The target was a WD repeat containing protein from Fusarium, and the sequence used may cover just one domain of it. The site was a face of beta strands, bordered by loops and a stretch of helix.

Target sequence: MDIAGVLDVEELEKDGIELIVTTETQKTGWKINKSPATVDDLSILRLQLTKPPVNRIDLRTPLETTVTAKNSRGVRIQDALDAIYKAYKNTPDEDLEEPYLAGFEWDSQESWTELVVHLRTTPASN

The starting design, a 63-residue minibinder: HLSIDEFERRVFEALQDPAYRRQLNAALDEAVARGALPPPGSPGSREAREVFRARFSLRYLEQ

A model of the two together, with the target as the first chain:
């Protein structure tokens, strides 16, 4: 447990705490190899990624890459997208079959400490 | 009938619902226990799990 109710992600399993991913992550219109500044609605970037907020989360992509987003005040949507972008910024469009972020899934049967990144071929906008 | 895009959107929205997640996870656990799916983390588990989840979601949303 940390400041402002921000949880240590390593304690979720012990405490039986399930995460809910913020629904705005489903409608970013964002391609993972482009800056997070290109999302359809910049105001969502300051929102917490999960409820309750966590200080760290791993993000596993379908391309078998895992990245980590950290923020002691709670991982924000911006932090997650920044971490993904850092891994994919140099990947050209022709190498990405599904370039658009569809959303994140918390699945405790896979991991308590990571989110599964879902991608799609078309933008998920409003 | 729903378009493919709308079906995928509804499945993804359902995945964020704790009640849906519990039902899906219970079905997956039962399938692993009876040997119909490989255990989580084993070779081939991710693809088999995706197929199972798609079938589960189709049935769930068509009720």
């Amino acid at each position: 447990m940390d400041i402002a109710g921000v949880l240590d992600v390593e304690e979720l399993e012990k405490d039986g705490i399930e995460l809910i991913v913020t629904t705005e992550t489903q409608k970013t219109g964002w391609k993972i190899n482009k800056s997070p500044a290109t999302v359809d609605d910049l105001s969502i970037l300051r929102l917490q990624l999960t409820k309750p907020p966590v200080n760290r989360i791993d993000l596993r992509t379908p391309l078998e890459t895992t990245v980590t987003a950290k923020n002691s005040r709670g991982v924000r949507i911006q932090d997650a997208l920044d971490a993904i972008y850092k891994a994919y910024k140099n990947t050209p469009d022709e190498d990405l079959e599904e370039p658009y972020l569809a959303g994140f899934e918390w699945d405790s049967q896979e991991s308590w400490t990571e989110l599964v990144v879902h991608l799609r071929t078309t933008p998920a906008s409003n | 009938h729903l378009s493919i895009d709308e079906f995928e959107r509804r499945v993804f929205e359902a995945l964020q619902d704790p009640a849906y997640r519990r039902q899906l996870n219970a079905a997956l656990d039962e399938a692993v226990a009876r040997g119909a799916l490989p255990p989580p983390g084993s070779p081939g588990s991710r693809e088999a799990r995706e197929v199972f989840r798609a079938r589960f979601s189709l049935r769930y949303l068509e009720q």

On the target, the strands included A102 to E105 and E114 to R120, with the loops E18 to V21 and W106 to E110 alongside. All structures and binding effects here were computed, so experiments could tell a different story. Each step made one or more swaps in the binder and was compared with the template, meaning the best design up to then. The first template was the starting design, which could not be placed on the target with any certainty.

The first step was N25D, and with it included, the binder was predicted to underperform the template. The swap put a negative charge on helix 2 in place of a neutral amide. Neither version had a reliable pose, so no contact could explain the drop, and N25 stayed.

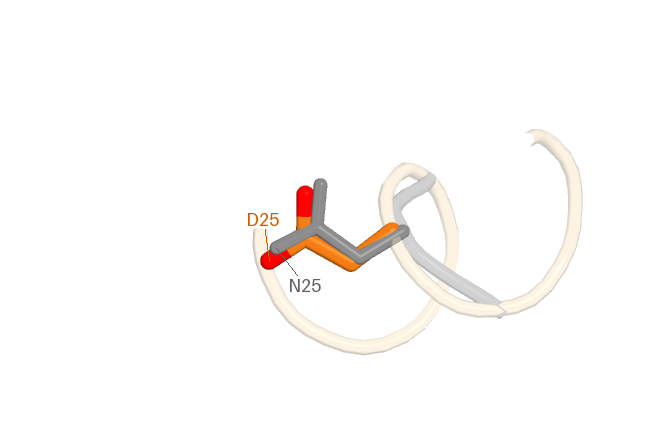
N25D with the old binder laid onto the new pose, old side chain gray and new one orange; target residues, blue in these close-ups, are too distant to be drawn here. Each close-up shows one of several predicted models, with close polar atoms joined by dashes; the text follows the consensus of the predictions, so the two can differ.

Under R49N, predicted affinity moved downward. A long, positively charged side chain on helix 3 became a short, neutral one. The charge may have mattered against a target with many acidic residues, but with both poses uncertain that was only a guess. R49 was kept.

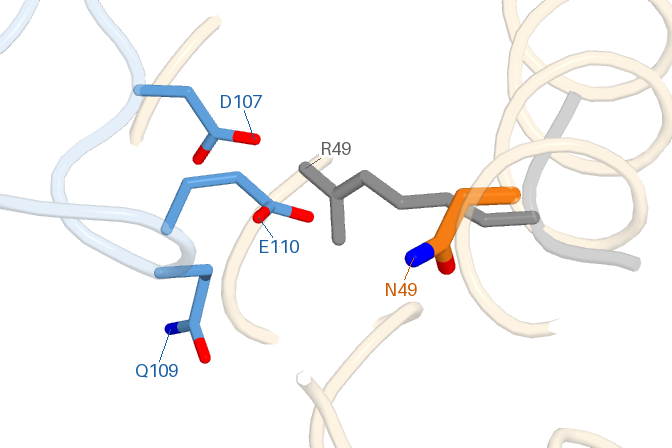
R49N, shown with target residues D107, Q109 and E110.

F12Y was a loss for modelled binding. It added only a hydroxyl to a ring on helix 1, and the binding mode remained unresolved, so the swap was dropped without a structural explanation.

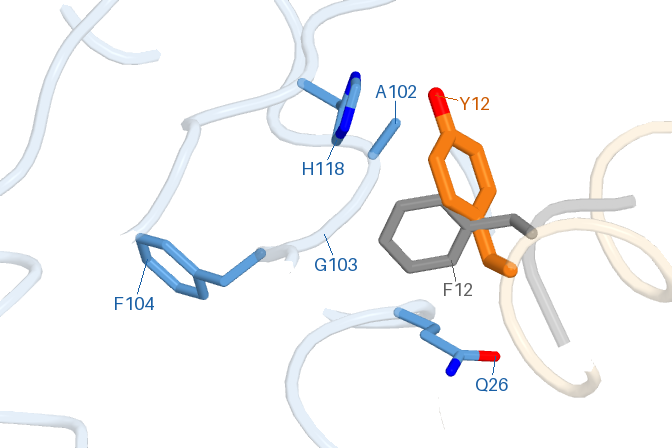
F12Y, shown with target residues Q26, A102, G103, F104 and H118.

As a variant of the template, F12K was a weaker predicted binder, again with no dependable pose. Since both tyrosine and lysine did worse, I would infer that this position preferred a fully nonpolar side chain. F12 stayed.

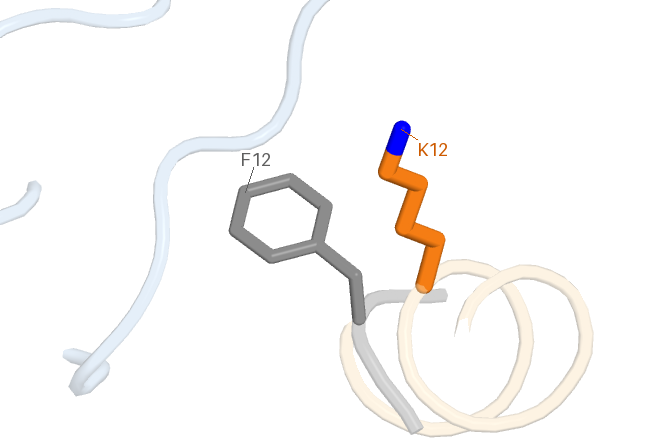
F12K with the old binder laid onto the new pose and no target residue near enough to draw.

Next came R21I, and computed binding deteriorated. A flexible cation on helix 2 gave way to a branched hydrophobe, but there was still no trustworthy interface to read a cause from. The arginine was retained.

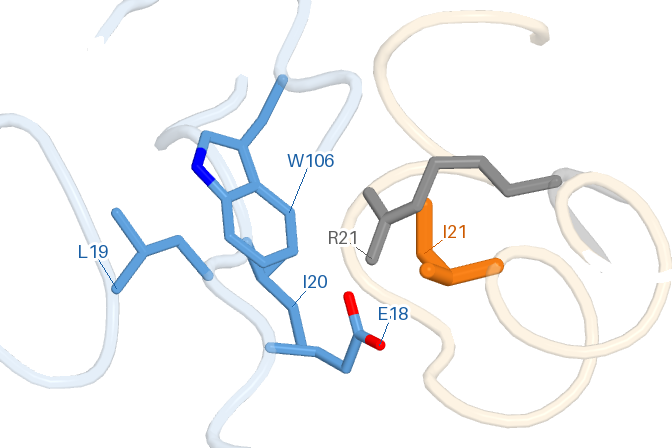
R21I, shown with target residues E18, L19, I20 and W106.

V11R+A14L, applied to the template, yielded a tighter predicted binder. The design now settled into a credible pose, in which R11 just grazed the target's H118 and L14 made no lasting contact. Those contacts explained little. The arginine may have suited the acidic surface, or the leucine may have steadied helix 1, but the step could not separate the two. Both went into the template.

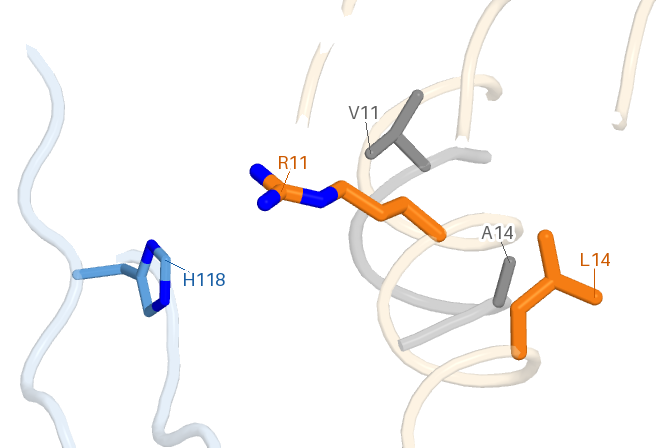
V11R+A14L, shown with target residue H118.

With E8F included, the binder was expected to outbind the template. E8, on helix 1, had formed a salt bridge with the target's R120, whereas F8 rested against both R120 and A102. An aromatic ring can cover an alanine methyl and lie along an arginine side chain, which was plausibly worth more than an ion pair competing with water. Over on helix 3, the binder's R46 also picked up a salt bridge to the target's E114. F8 was carried forward.

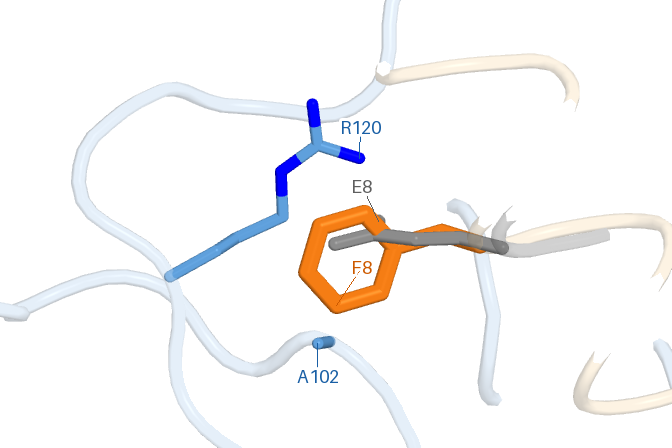
E8F, shown with target residues A102 and R120.

Under N25Q+R49L, modelled affinity fell sharply. Q25 leaned on the target's Q109 much as N25 had. R49, however, had hydrogen bonded to Q109 and paired with the target's E110, and leucine, which can do neither, made no consistent contact.

The changes spread further. The binder's Q16 lost its packing and backbone hydrogen bond with the target's V21, and the binder's R21 lost its bond to the backbone of the target's L19, although R46 gained a salt bridge to the target's E64. Losing R49 was the likelier cause, but the swaps came together, and neither was kept.

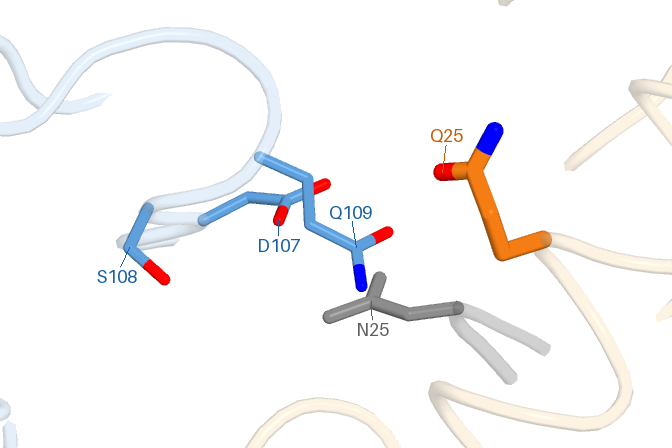
The N25Q swap from this pair, shown with target residues D107, S108 and Q109.

E50V cost the design some predicted binding. E50, on helix 3, had sat near the target's E105, putting two negative charges close together. Valine removed that apparent repulsion but made no stable contact of its own, so the contacts did not account for the loss. Valine's poor fit to helices was one possible reason. E50 stayed.

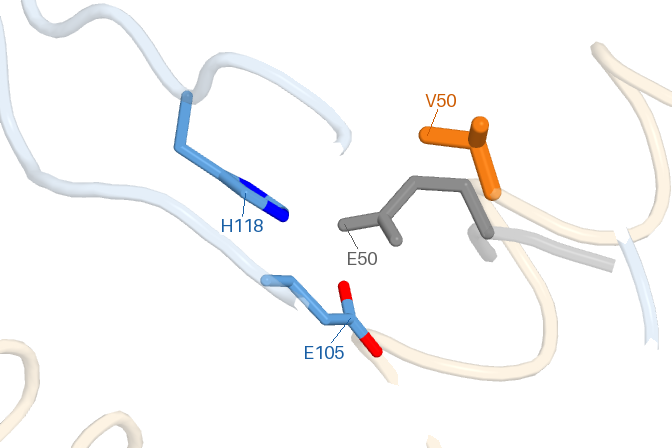
E50V, shown with target residues E105 and H118.

As a variant of the template, E50R was predicted to bind about equally well. Reversing the charge might have allowed a salt bridge with the target's E105, but R50 found no regular partner. Taken with valine, this suggested that the repulsion cost little and that a long, polar, helix-friendly residue served here with either charge. The template kept E50.

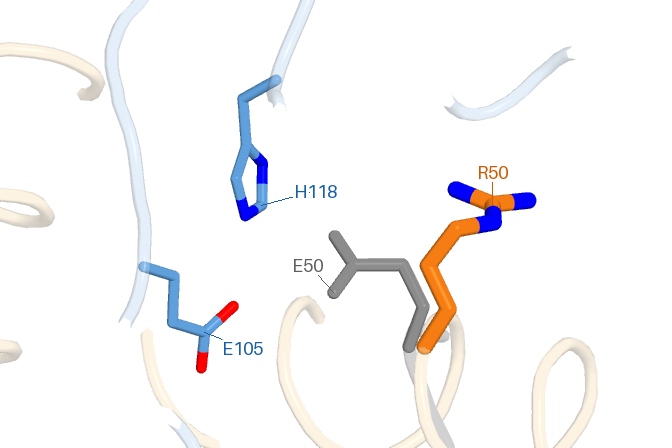
E50R, shown with target residues E105 and H118.

With P18M, computed binding improved. The binder's P18, on helix 2, had only brushed the target's E18, while the longer, flexible methionine packed against it, perhaps along the nonpolar part of the glutamate.

The interface shifted too. The binder's R11 gained a salt bridge to the target's E105, and the backbone of its G41 hydrogen bonded to the target's E110. The binder's Q16 moved its packing from the target's I20 and V21 to T23, and F12 came off the target's F104. The benefit could have come from this rearrangement as much as from the methionine's own contact. M18 joined the template.

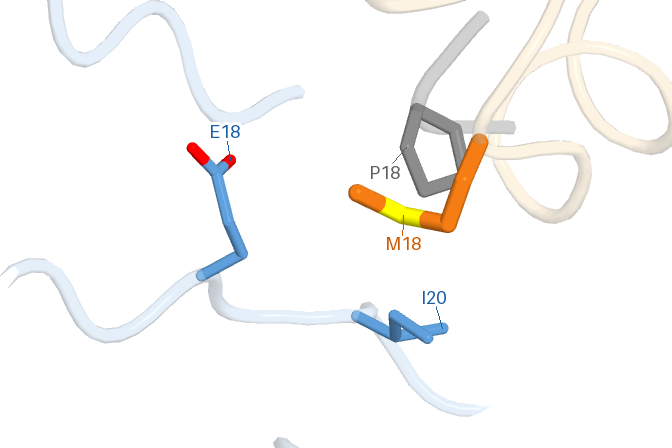
P18M, shown with target residues E18 and I20.

P40G+R49I yielded a much looser predicted binder. In the template, the binder's loop residue P40 lay against the target's Q109, and R49 hydrogen bonded to Q109 while forming salt bridges with D107 and E110. The variant no longer had a convincing pose. Glycine could have loosened the loop, and isoleucine could not replace the arginine's polar bonds, so either might have been responsible. Both were discarded.

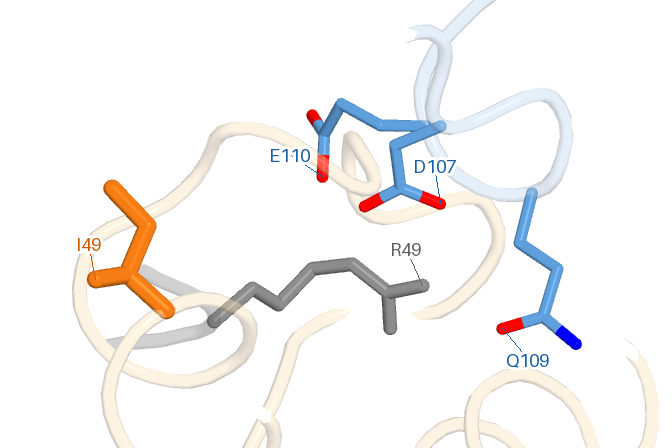
The R49I swap, with the variant laid onto the earlier design's pose, shown with target residues D107, Q109 and E110.

Carrying M18N+R49T, the binder was expected to fall far short of the template. Its pose became uncertain, leaving neither M18's packing on the target's E18 nor R49's bonds to D107, Q109 and E110 in evidence. Threonine is polar, but short and uncharged. Every design lacking R49 had done worse, which pointed to a need for both reach and positive charge, though only R49N tested the position alone. The template was unchanged.

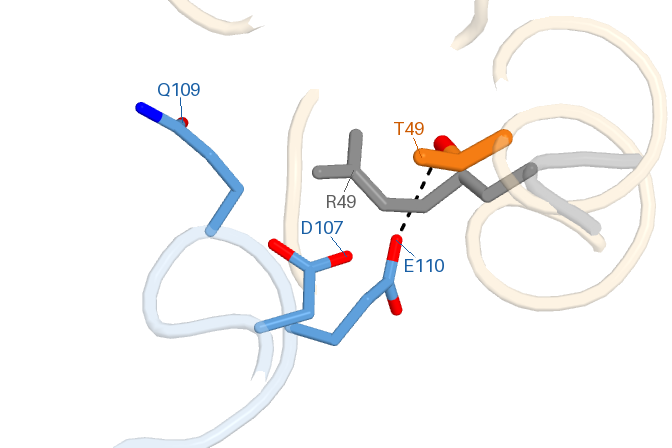
The R49T swap from this pair, shown with target residues D107, Q109 and E110.

Under S57A, predicted affinity moved upward. Neither serine nor alanine at this helix 3 position kept any contact with the target, so the interface offered no explanation. Alanine favors helices more than serine does and may have stabilized the binder itself. A57 was adopted.

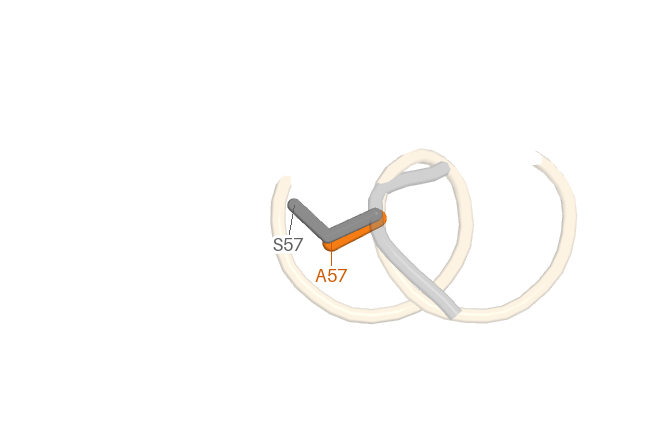
S57A, with no target residue near enough to draw.

R11F was a setback for modelled binding. The binder's R11 had formed a salt bridge with the target's E105, and F11 instead packed against E105 and H118. Elsewhere, the binder's F12 regained contact with the target's F104, and its E50 left E105 to pack on H118, while R49 stopped packing against the target's E110. The added packing apparently did not make up for what was lost, most obviously the charge pair. R11 stayed.

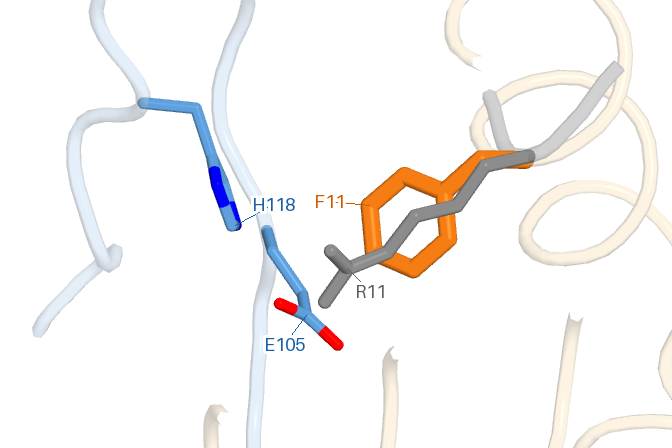
R11F, shown with target residues E105 and H118.

As a variant of the template, Q16V+R46E was a far weaker predicted binder, and it had no reliable pose. The binder's Q16 had hydrogen bonded to the backbone of the target's V21 and rested on T23, and valine's side chain cannot make such a bond. R46 had packed against the target's R60 and E110 and formed salt bridges with E110 and E114, despite R60's like charge. A glutamate there might suit R60 but would face those acids. Either swap could have done the damage, and both were dropped.

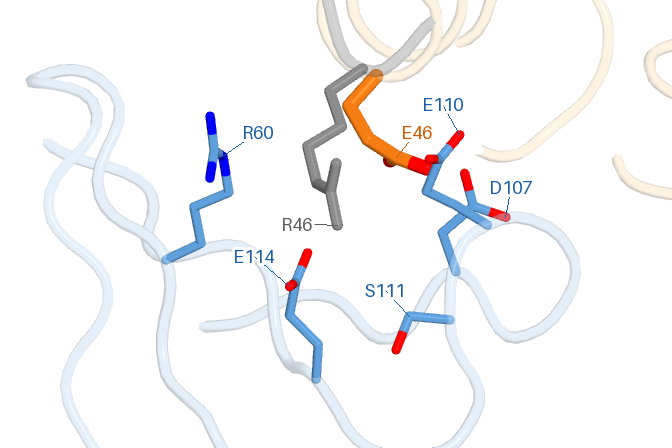
The R46E swap, with the variant laid onto the earlier design's pose, shown with target residues R60, D107, E110, S111 and E114.

The best design overall carried E8F+V11R+A14L+P18M+S57A. It was predicted to bind far better than the starting design, with a confidently modelled interface.

Its sequence: HLSIDEFFRRRFELLQDMAYRRQLNAALDEAVARGALPPPGSPGSREAREVFRARFALRYLEQ

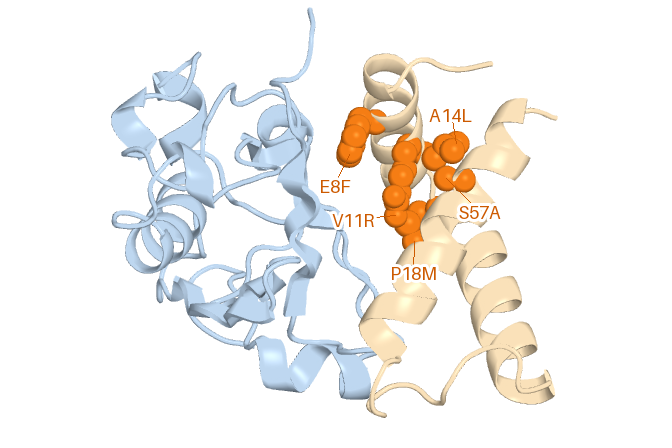
The final complex, target pale blue and binder pale orange, with side chains that differ from the start shown as orange spheres.

What the predictions favored most consistently was long, positively charged side chains facing the target's acidic strand and loop. The binder's R11 paired with E105, R46 with E110 and E114, and R49 with D107 and E110. Its R53, which was never varied, paired with E105 and D107. Next to that patch, they favored nonpolar rings on helix 1, with F8 on the target's A102 and R120, and F12 on Q26, A102, G103 and H118.

Around the edges, the best model had the binder's M18 packed on the target's E18, its R21 paired with that same glutamate, and its Q16 and R21 hydrogen bonded to the backbone of the target's V21 and L19. The binder's D5 paired with the target's R120, and its N25, D29 and P40-G41 loop region lay by Q109 and E110. Off the interface, alanine was preferred to serine at binder position 57.

The predictions argued against polar groups at binder position 12, aspartate at 25, valine at 50, and trading the arginines at 11, 21 or 49 for uncharged residues. Removing Q16 and R46 together was also strongly disfavored. Nor did they reward fixing every apparent charge clash, since neither replacement for the binder's E50 improved on it.